# Reading the interface between a minibinder and EspC

The binder covers a largely helical surface of excreted virulence factor EspC from Streptosporangiales, where nonpolar side chains lie among charged ones. It is a 71-residue minibinder that meets this target with two helices and the loop between them.

Target sequence: MSRNITELSNVEFTGSLGAAFLAYGRALEEIGDRWATELEIAAVDAEAAMSSMKGHVLLFGLDSKVRARRVAKRLKRAQELARSMAAKGDSFHRSYRKHFLP

Starting binder: HLSPEESKDAKEMKKEEKILEPVVKKLEKILKTLKKILKILKNSKFDTKELIAIVEELIKMIEELIELIKN

This is the structural model for those sequences.
Amino acid sequence: MSRNITELSNVEFTGSLGAAFLAYGRALEEIGDRWATELEIAAVDAEAAMSSMKGHVLLFGLDSKVRARRVAKRLKRAQELARSMAAKGDSFHRSYRKHFLP
Amino acid sequence: HLSPEESKDAKEMKKEEKILEPVVKKLEKILKTLKKILKILKNSKFDTKELIAIVEELIKMIEELIELIKN
């Protein structure tokens, strides 16, 4: 028996320690998974766009290449952090479910 | 007026702006939601320290990304 909880703002807290965070844990996992996917796509798109500047007269092309590489690295790191956020939300949600819900 | 090769380069830069603008807008949406999530985690009764650290690092990284792309 399960409920689909997809929104952070519809969680109500009644003073119960576990019930409220279970609902947020589920929502956080779903949001984190979505963001990991969106950040992966954004990273691929941005890297491709900035890498295709090869031959571009950004006039000072070395600076553009360094900037493009820094952006790509930062996007990949952000993607990894979003995946970590989702994994922690999922782990926390699963652990709470196991111990506190039938 | 631009030469044919300069006009081609200008077109490529505009194309890149069109690709990168949606990325920046997506990053800004994520940043707004992350700050909301951070507030919820900080008010949580559970031990969310590790999750807070991840969210704070992600916020910092996204802020730096937006600046790097715009500048």

Every structure and effect described here is computed, and none is measured. Each candidate carries binder mutations made on the running best and is compared with it.

## F46G

Problem: Binder Phe46, in the loop, rests against target Leu17, Phe21, Phe92 and Tyr96. With F46G, would the complex be more or less stable?

Solution: Less stable, by prediction, so Phe46 stays. No reliable pose emerges to show new contacts. Glycine removes the side chain and frees the backbone, which may leave the loop too floppy.

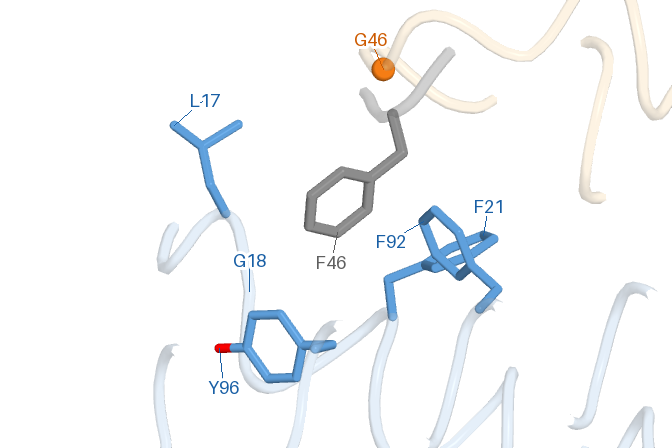
F46G laid onto the earlier pose near target Leu17, Phe21, Phe92 and Tyr96, with the old residue gray, the new orange and the target's blue. These views use one predicted model apiece and draw its polar contacts as dashes; a bond that most other predictions lack is treated as absent in the text.

## E57D

Problem: Binder Glu57, in helix 2, touches target Leu81. Does E57D make the binder bind better?

Solution: No, it is predicted to bind worse and is dropped. Its placement is uncertain, but aspartate is shorter and less suited to helices, and either could matter.

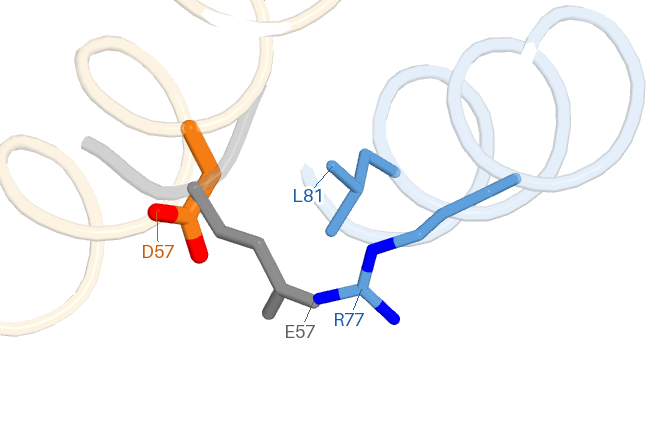
E57D beside target Arg77 and Leu81.

## M13R

Problem: Binder Met13, in helix 1, has no consistent contact with the target. Does M13R impair binding?

Solution: No, predicted binding is left intact, and the running best is unchanged. Arginine sits near the like-charged target Arg67, which gains a salt bridge to binder Glu16, while some packing elsewhere on helix 1 disappears. These effects may cancel.

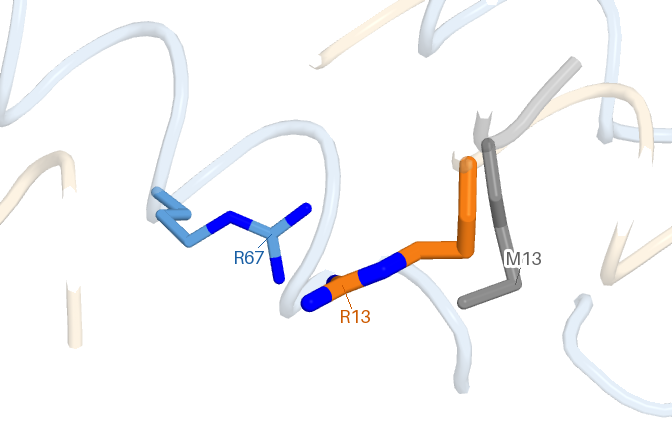
M13R near target Arg67, with the old binder laid onto the new pose.

## E57W

Problem: E57W puts a large aromatic ring where binder Glu57 meets target Leu81. Is this candidate likely to gain or lose affinity?

Solution: It is predicted to lose affinity, so Glu57 stays. There is no trustworthy pose to inspect. Since aspartate also fares worse, the position may prefer glutamate's slender, flexible reach.

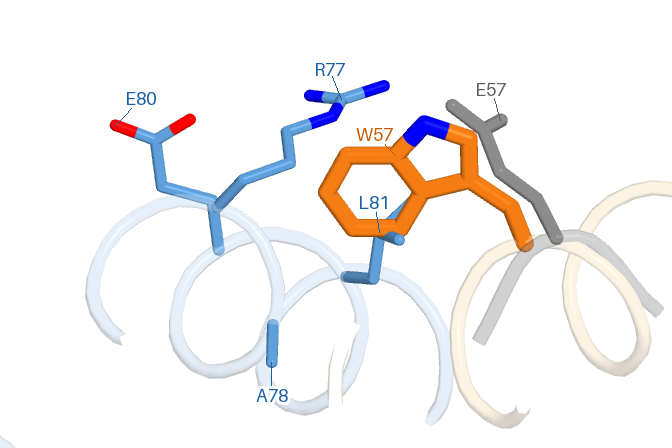
E57W laid onto the earlier pose, near target Arg77, Ala78, Glu80 and Leu81.

## L65I

Problem: Binder Leu65, in helix 2, lies against target Val71, Arg74 and Leu75. Would L65I make the complex more or less stable?

Solution: Far more stable in the prediction, and this becomes the running best. Isoleucine keeps target Arg74 and Leu75 but leaves Val71, while binder Leu68 gains contact with Arg74. Moving the side chain's branch nearer the backbone may relieve crowding between the helices.

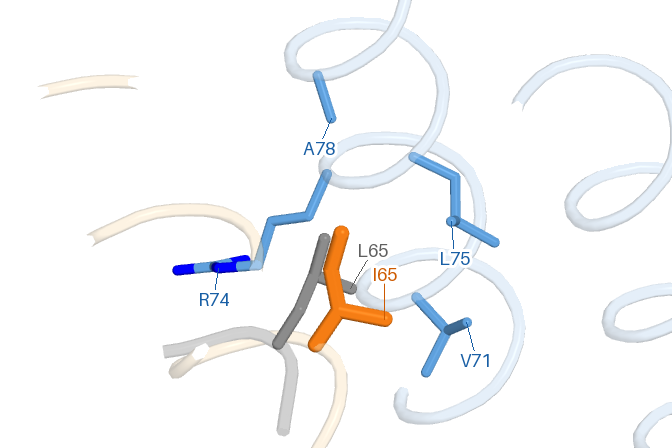
L65I among target Val71, Arg74, Leu75 and Ala78.

## V55L

Problem: Binder Val55, in helix 2, touches target Met85. Does V55L improve binding?

Solution: No, predicted binding stays about the same, and Val55 remains. Leucine still meets target Met85, and binder Asp9 gains a hydrogen bond to target His56. Lost packing at binder Ile37 and Leu51 may offset that gain.

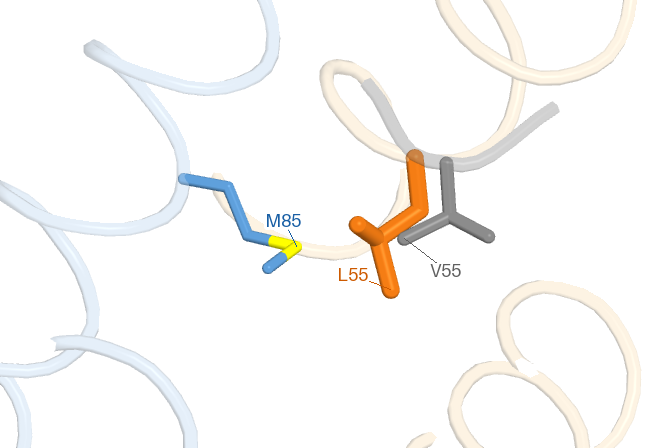
V55L beside target Met85.

## I37N and F46L

Problem: Binder Ile37, in helix 1, contacts target Ile5, Leu28 and Trp35, and binder Phe46 meets target Leu17, Phe21, Phe92 and Tyr96. Do I37N and F46L together impair binding?

Solution: Yes, predicted binding is severely impaired, and both are dropped. Asn37 touches only target Leu8, Leu46 keeps just target Phe21 and Phe92, and binder Val55 loses target Met85. A polar amide in a greasy patch is plausibly costly, but neither mutation is tested alone.

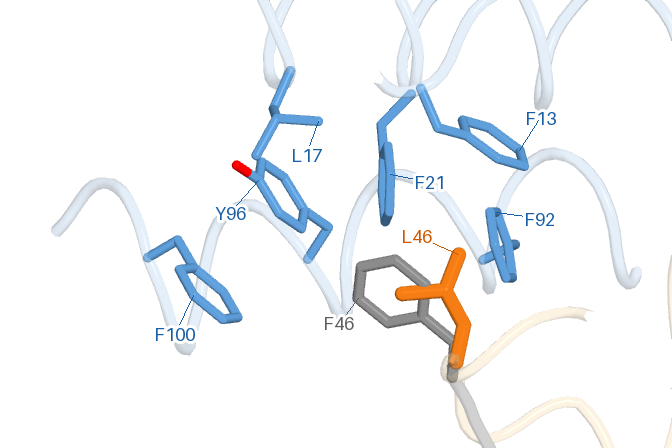
F46L among target residues including Leu17, Phe21, Phe92 and Tyr96.

## M13Q

Problem: In the running best, binder Met13 touches target His56. Is M13Q likely to gain or lose affinity?

Solution: Likely neither; affinity is expected to hold, and Met13 stays. Glutamine finds no lasting partner, and binder Val23 loses target Ala42. With arginine also tolerated, position 13 seems to contribute little.

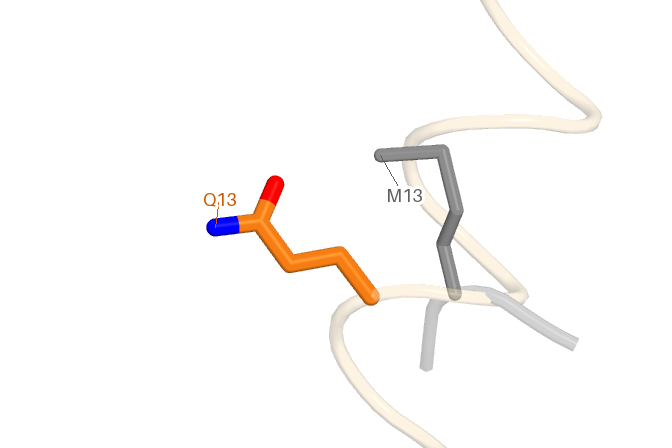
M13Q, with the old binder laid onto the new pose and no target residue close enough to draw.

## K26G and L34A

Problem: In helix 1, binder Lys26 forms a salt bridge with target Glu38, and binder Leu34 leans on target Trp35. With K26G and L34A, would the complex be more or less stable?

Solution: More stable, as modelled, and both join the running best. Gly26 has no regular contact, while Ala34 still touches Trp35. Binder Ile30 gains target Leu39, and binder Leu58 trades target Ala82 for Trp35. Smaller residues may let the helices settle around the tryptophan, though neither mutation can take the credit alone.

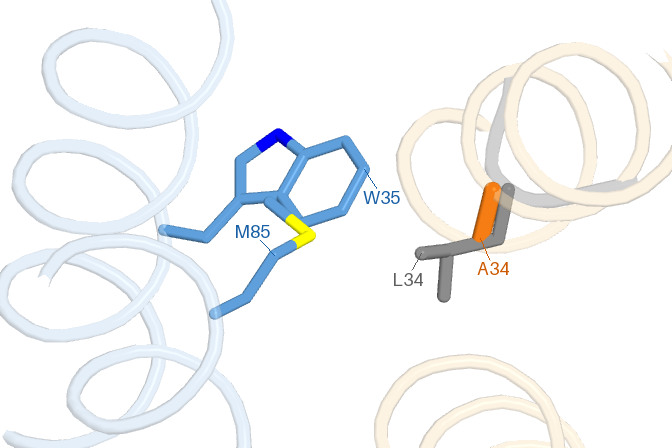
L34A near target Trp35 and Met85.

## I65A

Problem: Binder Ile65 contacts target Arg74 and Leu75. Does I65A make the binder bind better?

Solution: Yes, predicted binding goes up, and Ala65 is carried forward. Alanine touches only target Leu75, but binder Ile62 now reaches target Leu39 and binder Glu64 lies against target Arg74. The progression from leucine to isoleucine to alanine suggests that a compact residue here lets its neighbours fit better.

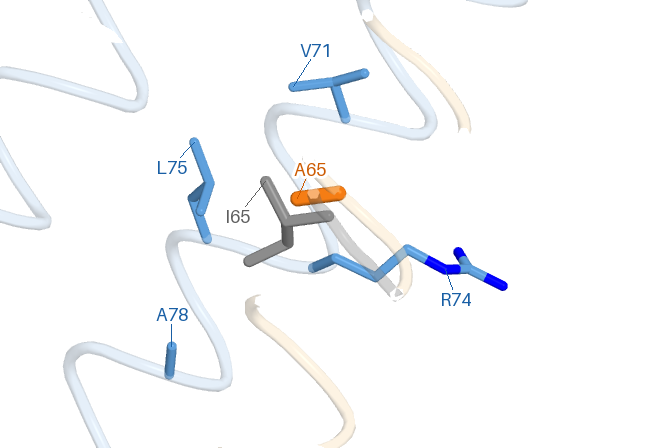
I65A among target Val71, Arg74, Leu75 and Ala78.

## E16N

Problem: Binder Glu16, in helix 1, hydrogen bonds to target Ser52 and the backbone of Met53, and also rests against that methionine. Does E16N impair binding?

Solution: No, modelled binding is about unchanged, and Glu16 stays. Asparagine keeps only the bond to target Ser52, suggesting that the Met53 contacts are dispensable.

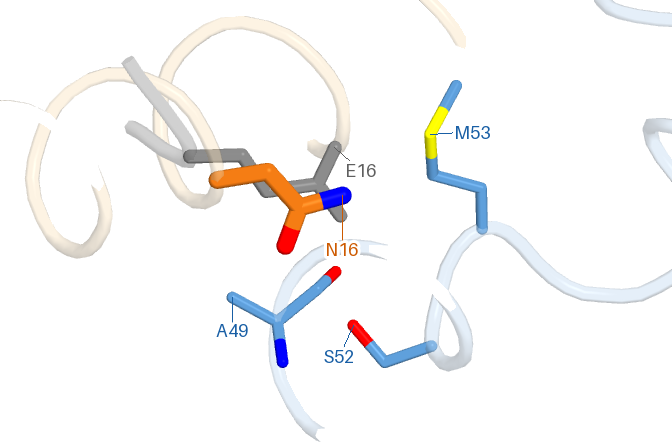
E16N near target Ala49, Ser52 and Met53.

## I40V

Problem: Binder Ile40, late in helix 1, touches target Leu8. Is I40V likely to gain or lose affinity?

Solution: Probably neither, as predicted affinity holds, and Ile40 remains. Valine meets target Tyr24 instead, so one nonpolar contact may stand in for another.

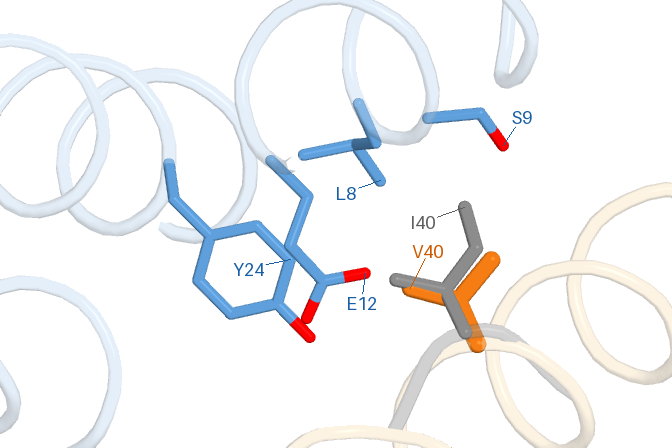
I40V near target Leu8, Ser9, Glu12 and Tyr24.

## E50Q

Problem: Binder Glu50, in helix 2, lies along target Lys88 and forms a salt bridge with it. Would E50Q make the complex more or less stable?

Solution: About equally stable, by prediction, so Glu50 stays. Glutamine still lies along the lysine and hydrogen bonds to it, which apparently serves as well as pairing charges.

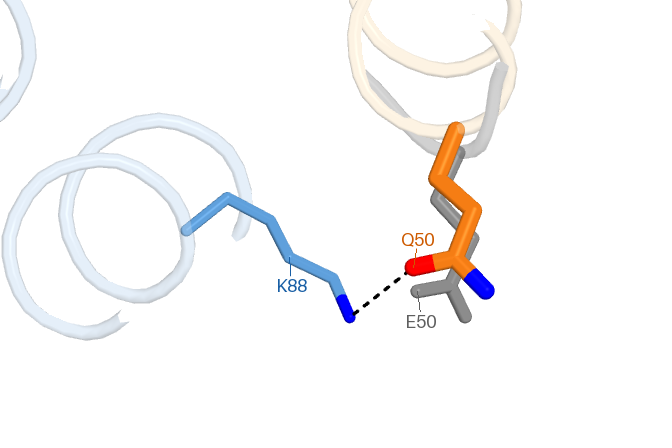
E50Q beside target Lys88.

## A34F and M61D

Problem: Binder Ala34 touches target Trp35, and binder Met61, in helix 2, spans target Arg74, Arg77 and Ala78. Do A34F and M61D together improve binding?

Solution: No, the candidate is predicted to bind worse and is set aside. Phe34 reaches target Trp35 and Met85, while binder Leu58 loses Trp35. Asp61 keeps both target arginines and forms a salt bridge with Arg77, but loses Ala78. Crowding at 34 or poorer nonpolar packing at 61 could be responsible.

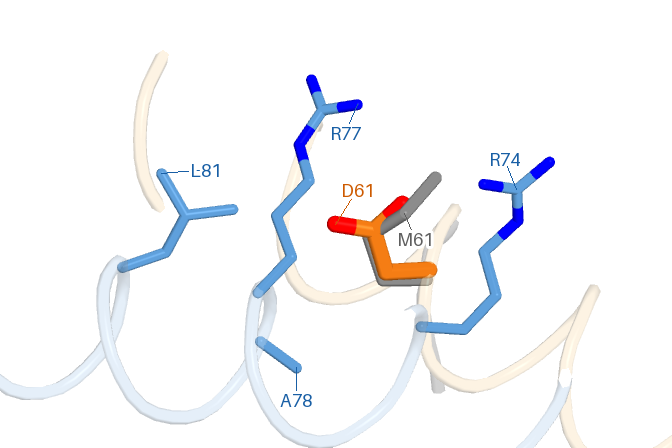
M61D near target Arg74, Arg77, Ala78 and Leu81.

## I54F

Problem: Binder Ile54, in helix 2, sits against target Leu81, Ser84 and Met85. Does I54F impair binding?

Solution: No, computed binding holds about level, and Ile54 remains. Phenylalanine touches only target Ser84, and binder Leu58 shifts from target Ala78 to Ala82. The contacts do not explain why the lost packing costs so little.

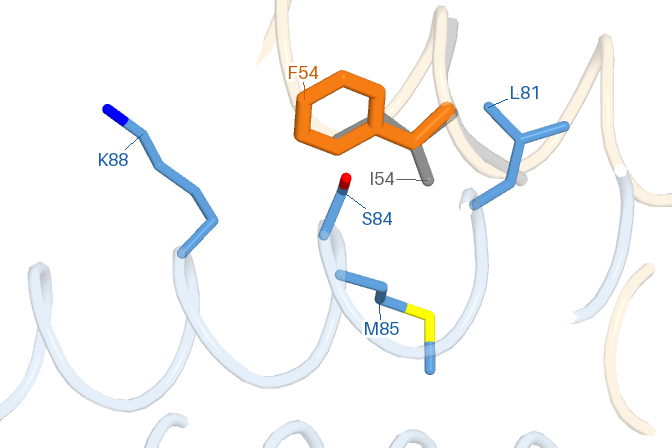
I54F near target Leu81, Ser84, Met85 and Lys88.

## F46K

Problem: In the running best, binder Phe46 contacts target Leu17 and Phe21. Is F46K likely to gain or lose affinity?

Solution: Likely neither; affinity is predicted to hold, and Phe46 stays. Lysine only grazes target Leu17, so the ring appears dispensable in this design. Glycine's earlier penalty may reflect loop flexibility, or the broader contact this position makes in the starting binder.

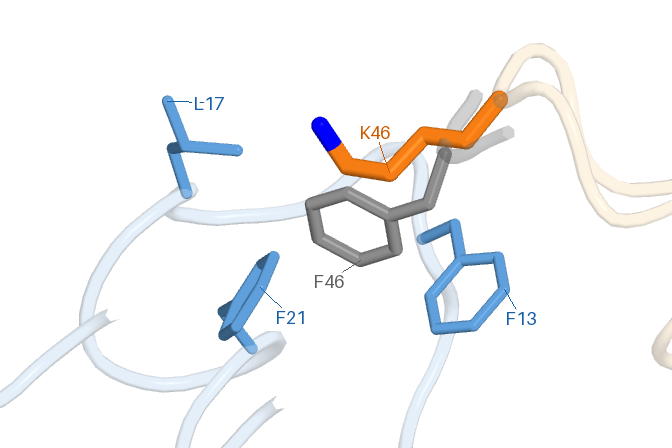
F46K near target Phe13, Leu17 and Phe21.

## What the target asks of a binder

The best design overall carries K26G, L34A and L65A, and is predicted to bind far better than the start, with a confidently modelled interface.

Final binder: HLSPEESKDAKEMKKEEKILEPVVKGLEKILKTAKKILKILKNSKFDTKELIAIVEELIKMIEEAIELIKN

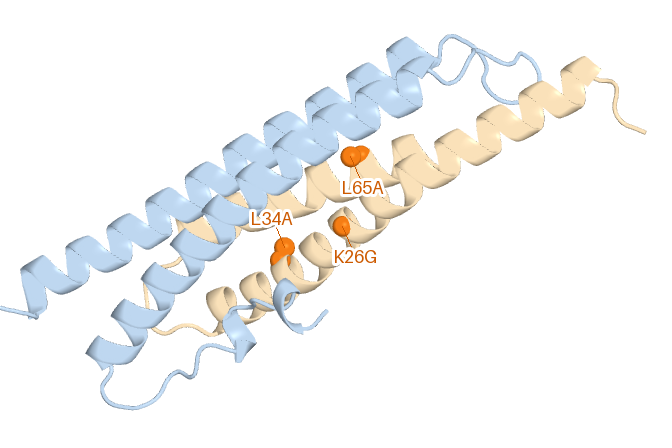
The final complex, with the target pale blue, the binder pale orange and the side chains that differ from the start as orange spheres.

The predictions favor a nonpolar face on both binder helices. Binder Ile30, Ile37 and Leu58 gather around target Trp35, while binder Leu51, Met61 and Leu68 follow the target helix from Lys88 back to Arg67. Within that face they favor small residues at chosen places: alanine at binder position 65, facing target Leu75, and alanine at 34 together with glycine at 26. Glutamate is preferred at 57.

Binder positions 13, 16, 40, 50, 54 and 55 tolerate the substitutions tried, and a neutral hydrogen-bonding side chain suffices at 16 or 50. The predictions argue against glycine at 46, aspartate or tryptophan at 57, and the pairings of I37N with F46L and A34F with M61D. On this surface, they favor making room for neighbouring side chains over adding bulk.